Fitting an antibody to an arginine-rich site on a DUF951 protein

Arginine poses a double problem for a binder: its tip carries a positive charge that is costly to take out of water, while its stem offers a surface for packing. This site, on a DUF951 domain-containing protein from a Chloroflexota bacterium, set a run of arginines beside nonpolar strand residues and cysteine-bearing loops.

The target sequence was: MPHESRKDRRRDLPKDRPKDREVVPFEVGDTVVLRKPHPCGSSEWKVYRIGADIGLLCSGCRRRVMLERPIVQRRMKSRTPVKS

The starting antibody Fv was: VH: EVQLQESGPSLVKPSQTLSLTCSVTGDSISEELWSWIRKFPGNKLEYMGYILNEEIIDYHPSLKSRISITRDTSKNQYYLQLNSVTTEDTATYYCARDEEEYWGQGTSVTVSS VL: DIVLTQSPATLSVTPGDSVSLSCRASQSVSKRLHWYQQKSHESPRLLIKYASTRESGIPSRFSGSGSGTDFTLSINSVETEDFGMYFCQQNFKWPPTFGGGTKLEIK

This is the structural model for those sequences.
Amino acid sequence: MPHESRKDRRRDLPKDRPKDREVVPFEVGDTVVLRKPHPCGSSEWKVYRIGADIGLLCSGCRRRVMLERPIVQRRMKSRTPVKS
Amino acid sequence: EVQLQESGPSLVKPSQTLSLTCSVTGDSISEELWSWIRKFPGNKLEYMGYILNEEIIDYHPSLKSRISITRDTSKNQYYLQLNSVTTEDTATYYCARDEEEYWGQGTSVTVSS
Amino acid sequence: DIVLTQSPATLSVTPGDSVSLSCRASQSVSKRLHWYQQKSHESPRLLIKYASTRESGIPSRFSGSGSGTDFTLSINSVETEDFGMYFCQQNFKWPPTFGGGTKLEIK
Repeated sequence: MPHESRKDRRRDLPKDRPKDREVVPFEVGDTVVLRKPHPCGSSEWKVYRIGADIGLLCSGCRRRVMLERPIVQRRMKSRTPVKS
Repeated sequence: EVQLQESGPSLVKPSQTLSLTCSVTGDSISEELWSWIRKFPGNKLEYMGYILNEEIIDYHPSLKSRISITRDTSKNQYYLQLNSVTTEDTATYYCARDEEEYWGQGTSVTVSS
Repeated sequence: DIVLTQSPATLSVTPGDSVSLSCRASQSVSKRLHWYQQKSHESPRLLIKYASTRESGIPSRFSGSGSGTDFTLSINSVETEDFGMYFCQQNFKWPPTFGGGTKLEIK
């Protein structure tokens, strides 16, 4: 068997950044938790629309907002896909 | 403009399923939040639930076990199904668009043997 | 559920009178309080949204005020067409709820 004895100095492999690691694949029906709770007390949002912006429906009070994808990704604590 | 019209039976027997249709004209149902609301004798209003799309539907907690709201975007209609009705379900049923400036005319449903 | 208590239950007035209808919420609903009118054999009609914003086509004699838990609908110089039921509704917390209504009737 080939020996991988180069443990003494581990040269980092090239940082191969998969093209879709930075892109969240939102789907309609996904649950997104944002860092700040909505004034009604809920932090939980449902994705209702995907386009140039992401449409979010507050699970607590049904307020709808449209946010640019980068903003949603920055404010998001977690995402639970609608199908898993 | 946007118009909503409820249709379905006016009389349903206890333990049966109440099924109503809301027909929408003047707008597409696929982009908005659509609701069912009922008014009991004595002028009490109850928000029953809504559908935004097949993945985003919610119901009043007291009705969750026996209510279903669905839609058919090709017909521009959405539906209410209320199972196991009792006389307490006698009411006028309204469909409404949930920016709530548009309501149907209402349909009176009596649950009686 | 957030309870909305409307008072009075009935207001008997003469056309030309000015009236105020009260809606009190069991907890804060911020400005997410809306007013509807329903006349006999008609569906509800949205009058005021977000406590104070008059819906398009609603006469200026209708106005709303309040925030949090205490809200008022005012009708300046009631007209004969204004008689009917008035309901408040909150959509701040799920589920949306309605008040029990105030009946505005001719004296």

Every structure here was modelled, and every effect on binding came from a calculation on the interface, not from an experiment. Numbering runs sequentially along each chain, without an antibody numbering scheme. Binder residues are marked heavy or light, and unmarked residues are the target's. Each mutant was compared with the parent, the best design up to that point.

At the start, heavy CDR-H2 lay across V28, Y48 and L57, and light CDR-L3 met the loops at C40 and G60. R62 was held by heavy Y47, heavy Y50, heavy D98 and light W94, while heavy E32 paired with R64.

With heavy Y50→L + E55→L, predicted affinity fell sharply. In CDR-H2, the tyrosine had packed against L57 and R62, and the glutamate against V28, G29 and V82. The mutant could not be placed reliably on the target. Losing a flat ring beside an arginine may have been costly, but either change could have been responsible.

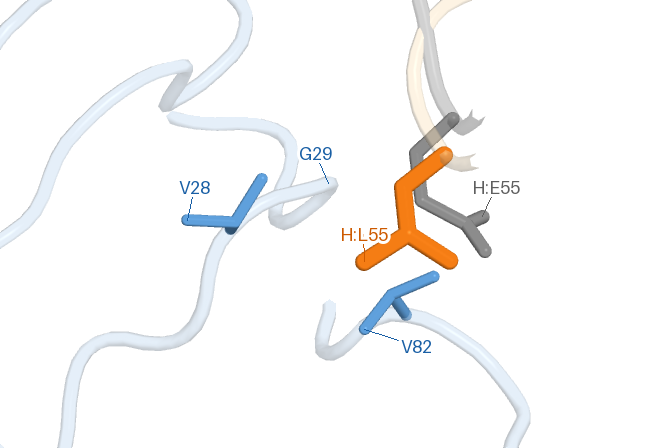
Heavy E55→L beside V28, G29 and V82, with the old side chain in gray, the new one in orange and target residues in blue. Dashes in these pictures mark polar contacts in a single prediction; the text follows the consensus of the predictions, so the two can differ.

Heavy E31→D + light R32→L ranked worse. Heavy E31 in CDR-H1 had only grazed R49 and R64, and light R32 in CDR-L1 had sat near the like-charged R63. Removing that repulsion might have seemed helpful, yet no dependable pose emerged, and the old contacts did not explain the loss.

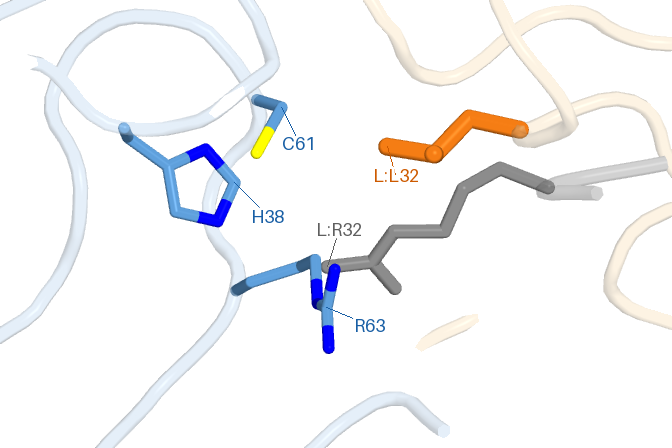
Light R32→L near H38, C61 and R63.

Heavy L52→Q + I56→L gave a much lower predicted affinity. Both CDR-H2 residues had packed on Y48, with heavy I56 also reaching K46. The mutant's placement was uncertain. A polar amide and a differently branched side chain may together have spoiled the fit around the tyrosine.

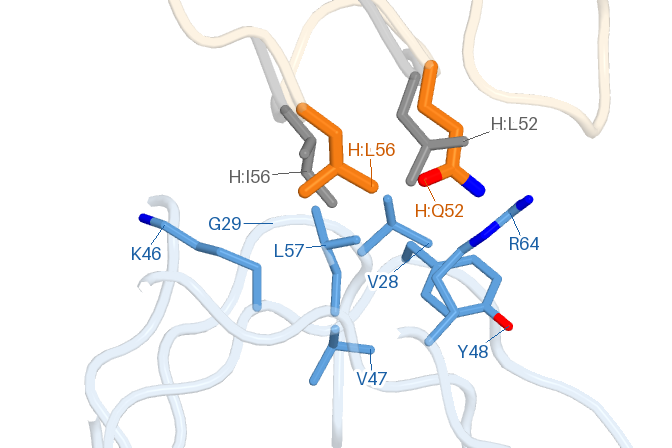
Heavy L52→Q + I56→L laid onto the parent's pose, near K46, Y48 and L57.

For heavy L52→I + N53→D, predicted affinity decreased steeply, again without a trustworthy pose. The isoleucine moved a branch next to the backbone where leucine had packed on Y48. The aspartate put a charge where asparagine had brushed V28 and Y48. Either could have disturbed this largely nonpolar patch.

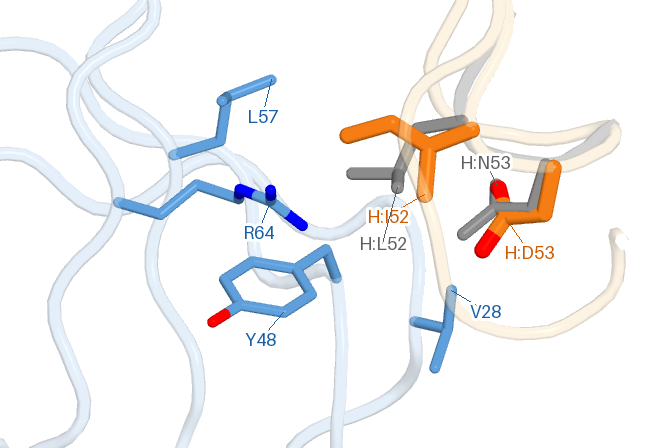
Heavy L52→I + N53→D laid onto the parent's pose, near V28, Y48 and L57.

Light R32→Q + F92→I ranked about level with the parent and was not kept. The glutamine removed the like charge near R63 and packed on C40, while the isoleucine in CDR-L3 retained phenylalanine's contact with C40 but not with P39. Heavy E31 gained a backbone hydrogen bond to R64. However, hydrogen bonds from heavy Y47 to R62 and from light W94 to G60 disappeared, so gains and losses may have cancelled.

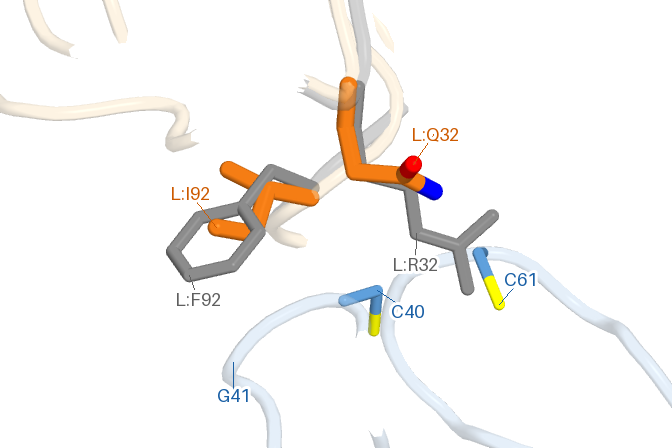
Light R32→Q + F92→I near C40, G41 and C61, with the parent laid onto the mutant's pose.

Heavy L52→R + E100→I ranked far worse, and its binding mode was unresolved. A cation replaced the leucine against Y48, and CDR-H3 lost an acid at the fringe of R62. Both changes made the binder more positive, which plausibly suited this site poorly.

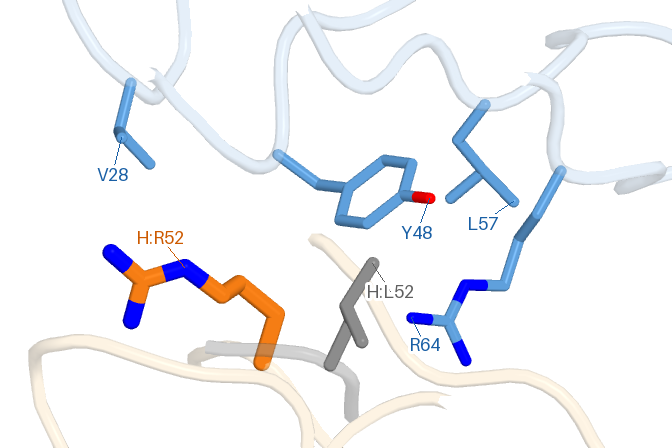
Heavy L52→R near V28, Y48, L57 and R64.

Heavy L52→V alone lowered predicted affinity greatly and left no reliable pose. This mutant isolated the position. Valine is nonpolar like leucine, but shorter and branched next to the backbone, so packing against Y48 apparently required the right reach and shape as well.

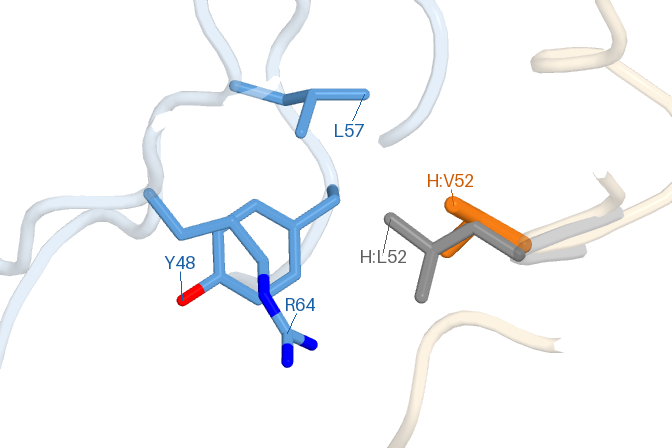
Heavy L52→V near Y48, L57 and R64.

After heavy L52→M + E55→D, predicted affinity was essentially unchanged, and the parent stayed. Methionine still packed on Y48, consistent with a need for a long nonpolar side chain that does not branch near the backbone. The shorter aspartate kept V82 but let go of V28 and G29, while light W94 added packing on G60.

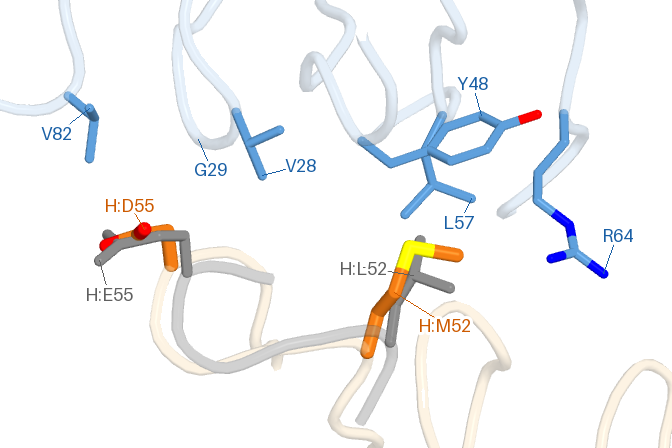
Heavy L52→M + E55→D near V28, G29, Y48 and V82.

Light R32→E ranked much like the parent and was set aside. The like-charge pairing with R63 became a salt bridge. Heavy L33 and light N91 also gained contacts with R62, and light Y50 with R63. These contacts did not explain the flat result, though a salt bridge may gain little when both charges could instead be solvated by water.

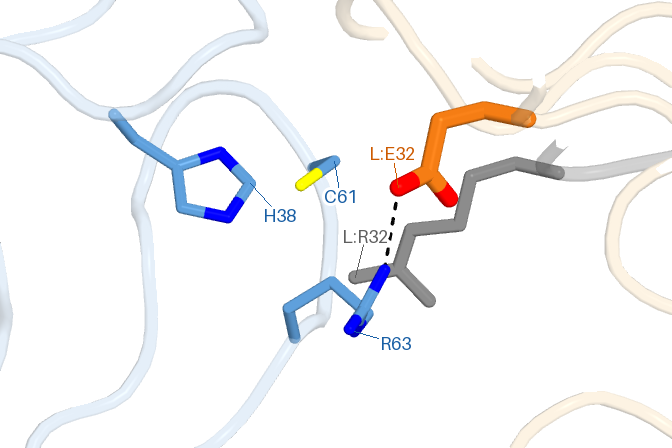
Light R32→E near H38, C61 and R63.

With heavy Y50→I + light R32→V + light K93→M + light P96→L, predicted affinity was far lower. The ring against L57 and R62 was removed, as was the charge near R63. The CDR-L3 lysine had skimmed C40, G60 and C61, and the proline had skimmed R62. No convincing pose remained, and the loss could not be assigned to any one change.

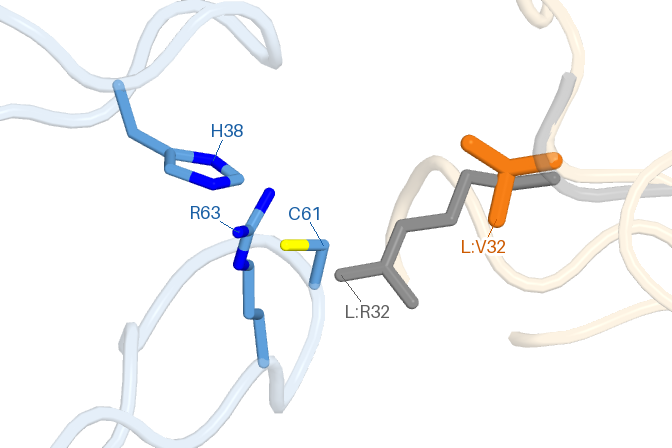
Light R32→V laid onto the parent's pose, near H38, C61 and R63.

Predicted affinity rose with heavy I56→V + light F92→H, and this mutant became the parent. Valine stayed on Y48 but gave up K46. Histidine left P39, kept the packing on C40 and hydrogen-bonded to its backbone, which a phenylalanine ring cannot do. Elsewhere, heavy L33 settled on L57 and R62, heavy E31 made a backbone hydrogen bond to R64, and heavy E55 lost G29 and V82. A ring that both packs and bonds may suit this loop, though neither change was tested alone.

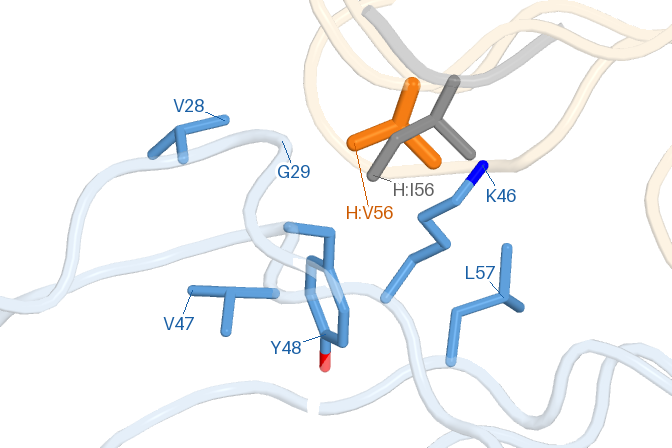
Heavy I56→V near K46, Y48 and L57.

Heavy E32→H + heavy N53→T + light S30→L + light N91→D ranked better, and all were carried forward. In CDR-L3, a marginal contact by the asparagine became a salt bridge from aspartate to R62, and light P96 now packed on that arginine. The histidine gave up the salt bridge with R64. Threonine traded a hydrogen bond to the Y48 backbone for packing on V28, and the CDR-L1 leucine came just within reach of P39. Pairing the enclosed R62 with an acid was a plausible source of the gain, but was not isolated.

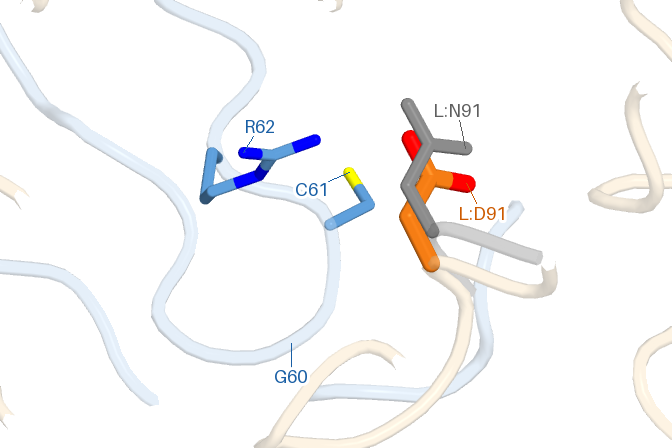
Light N91→D near G60, C61 and R62.

Light W94→F increased predicted affinity and was kept. Both rings packed on R62, but with phenylalanine the CDR-L3 backbone regained the hydrogen bond to the G60 backbone that the parent lacked. Since that bond does not involve the side chain, the smaller ring probably helped by letting the loop sit more comfortably.

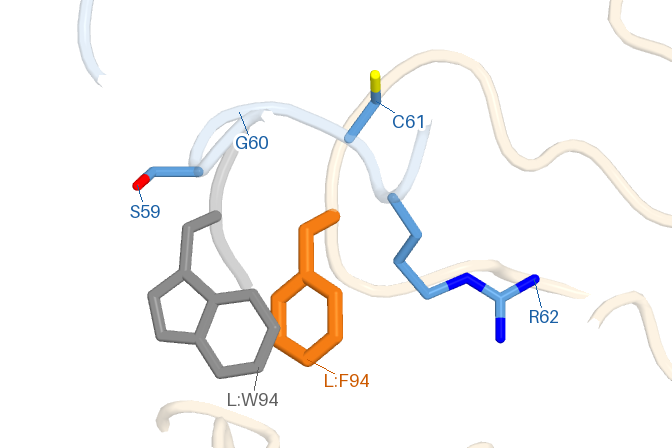
Light W94→F near S59, G60, C61 and R62.

Heavy L33→F + heavy Y50→F + heavy T53→D + light L30→G ranked much worse, with no credible pose. The changes added bulk in CDR-H1 near L57, R62 and R64, removed the hydroxyl from the ring on L57 and R62, put a charge against V28 and withdrew a faint contact with P39. Crowding or a poorly solvated aspartate could have been the cause.

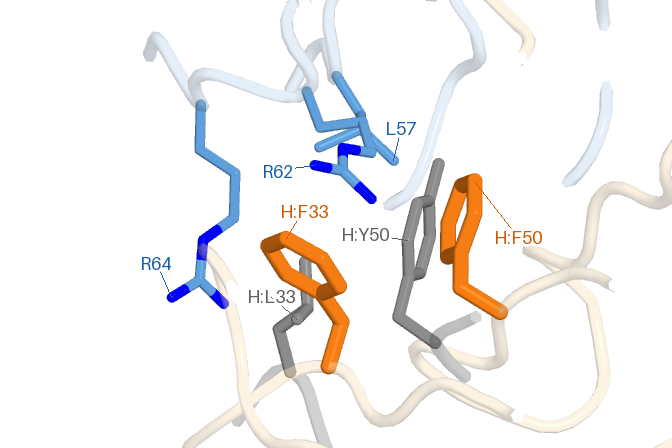
Heavy L33→F + Y50→F near L57, R62 and R64.

Light A51→L left predicted affinity about where it was and was not retained. Neither side chain at this CDR-L2 position touched the target consistently, so the added bulk presumably had nothing to pack against.

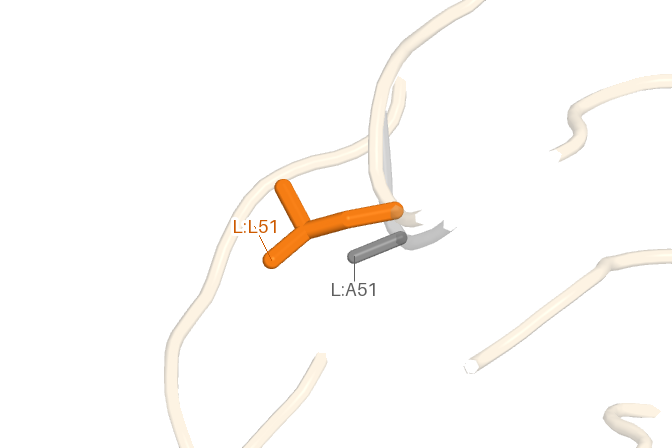
Light A51→L, with no target residue close enough to be drawn.

Predicted affinity fell with heavy D98→G + light K93→L. The CDR-H3 aspartate, which in this parent paired with R64, became a glycine that hardly reached it. Lysine had packed on C40, whereas leucine lay against R63 in an altered pose. Losing either anchor may have let the binder shift.

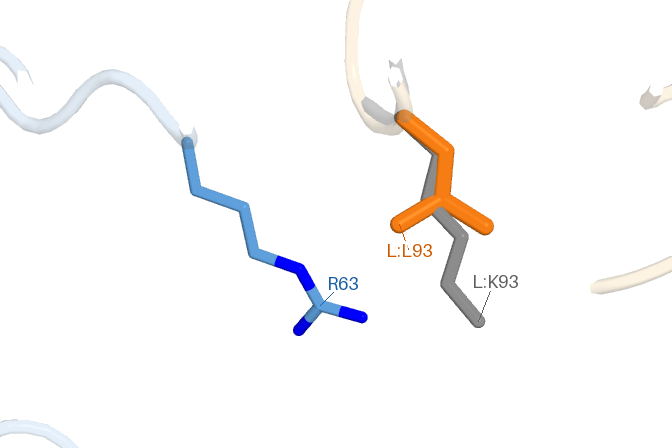
Light K93→L near R63, with the parent laid onto the mutant's pose.

Heavy I57→K + light Y50→S gave a higher predicted affinity and became the parent. Neither position, in CDR-H2 and CDR-L2 respectively, made a lasting contact with the target before or after. The contacts therefore offered no explanation, though an indirect effect on loop shape was possible.

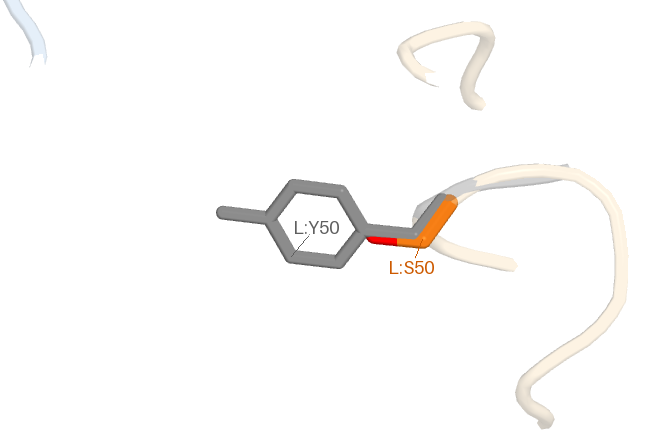
Light Y50→S, with no target residue close enough to be drawn.

Light R32→K ranked roughly the same and was not adopted. Lysine preserved the like charge near R63, while heavy V56 lost its packing on L57. Together with the glutamate and glutamine mutants, this suggested that the charge at this position mattered little.

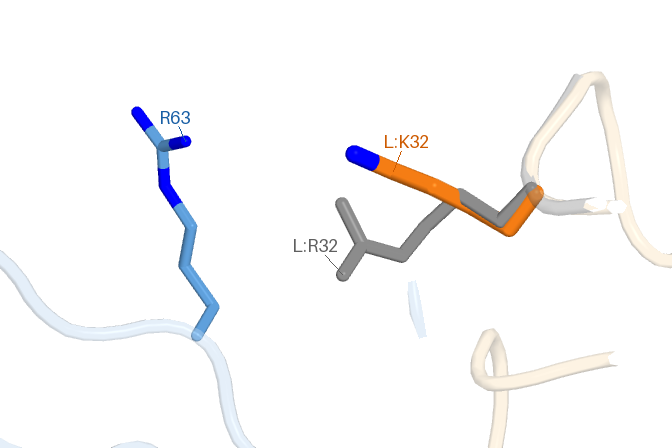
Light R32→K near R63.

The best design overall carried heavy E32→H + N53→T + I56→V + I57→K and light S30→L + Y50→S + N91→D + F92→H + W94→F. It ranked far better than the start, and its interface was modelled with confidence.

Its sequence was: VH: EVQLQESGPSLVKPSQTLSLTCSVTGDSISEHLWSWIRKFPGNKLEYMGYILTEEVKDYHPSLKSRISITRDTSKNQYYLQLNSVTTEDTATYYCARDEEEYWGQGTSVTVSS VL: DIVLTQSPATLSVTPGDSVSLSCRASQSVLKRLHWYQQKSHESPRLLIKSASTRESGIPSRFSGSGSGTDFTLSINSVETEDFGMYFCQQDHKFPPTFGGGTKLEIK

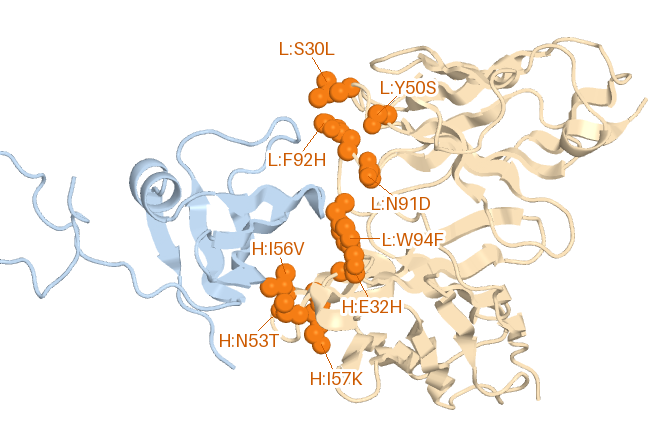
The final complex, with the target in pale blue, the binder in pale orange and side chains that differ from the start as orange spheres.

The predictions favored a binder that met R62 with both packing and charge. Heavy Y47, heavy Y50, light F94 and light P96 enclosed it, while light D91 and heavy E100 supplied salt bridges. Further acids served the neighbouring arginines, with heavy D98 and E99 on R64 and heavy E31 on R49. Pairing R63 brought no clear predicted benefit.

The patch around V28, Y48 and L57 favored closely fitted, uncharged side chains: leucine or possibly methionine at heavy 52, with threonine at heavy 53 and valine at heavy 56 in the best design. At the target's loops, the predictions preferred phenylalanine to tryptophan at light 94, and the best design set light H92 and K93 against C40.

The clearest thing to avoid was valine at heavy 52. Other warnings came only from combined changes: isoleucine, glutamine or arginine at heavy 52, aspartate at heavy 53, replacement of heavy Y50, aliphatic side chains at light 32, and removal of the CDR-H3 acids that faced the arginines.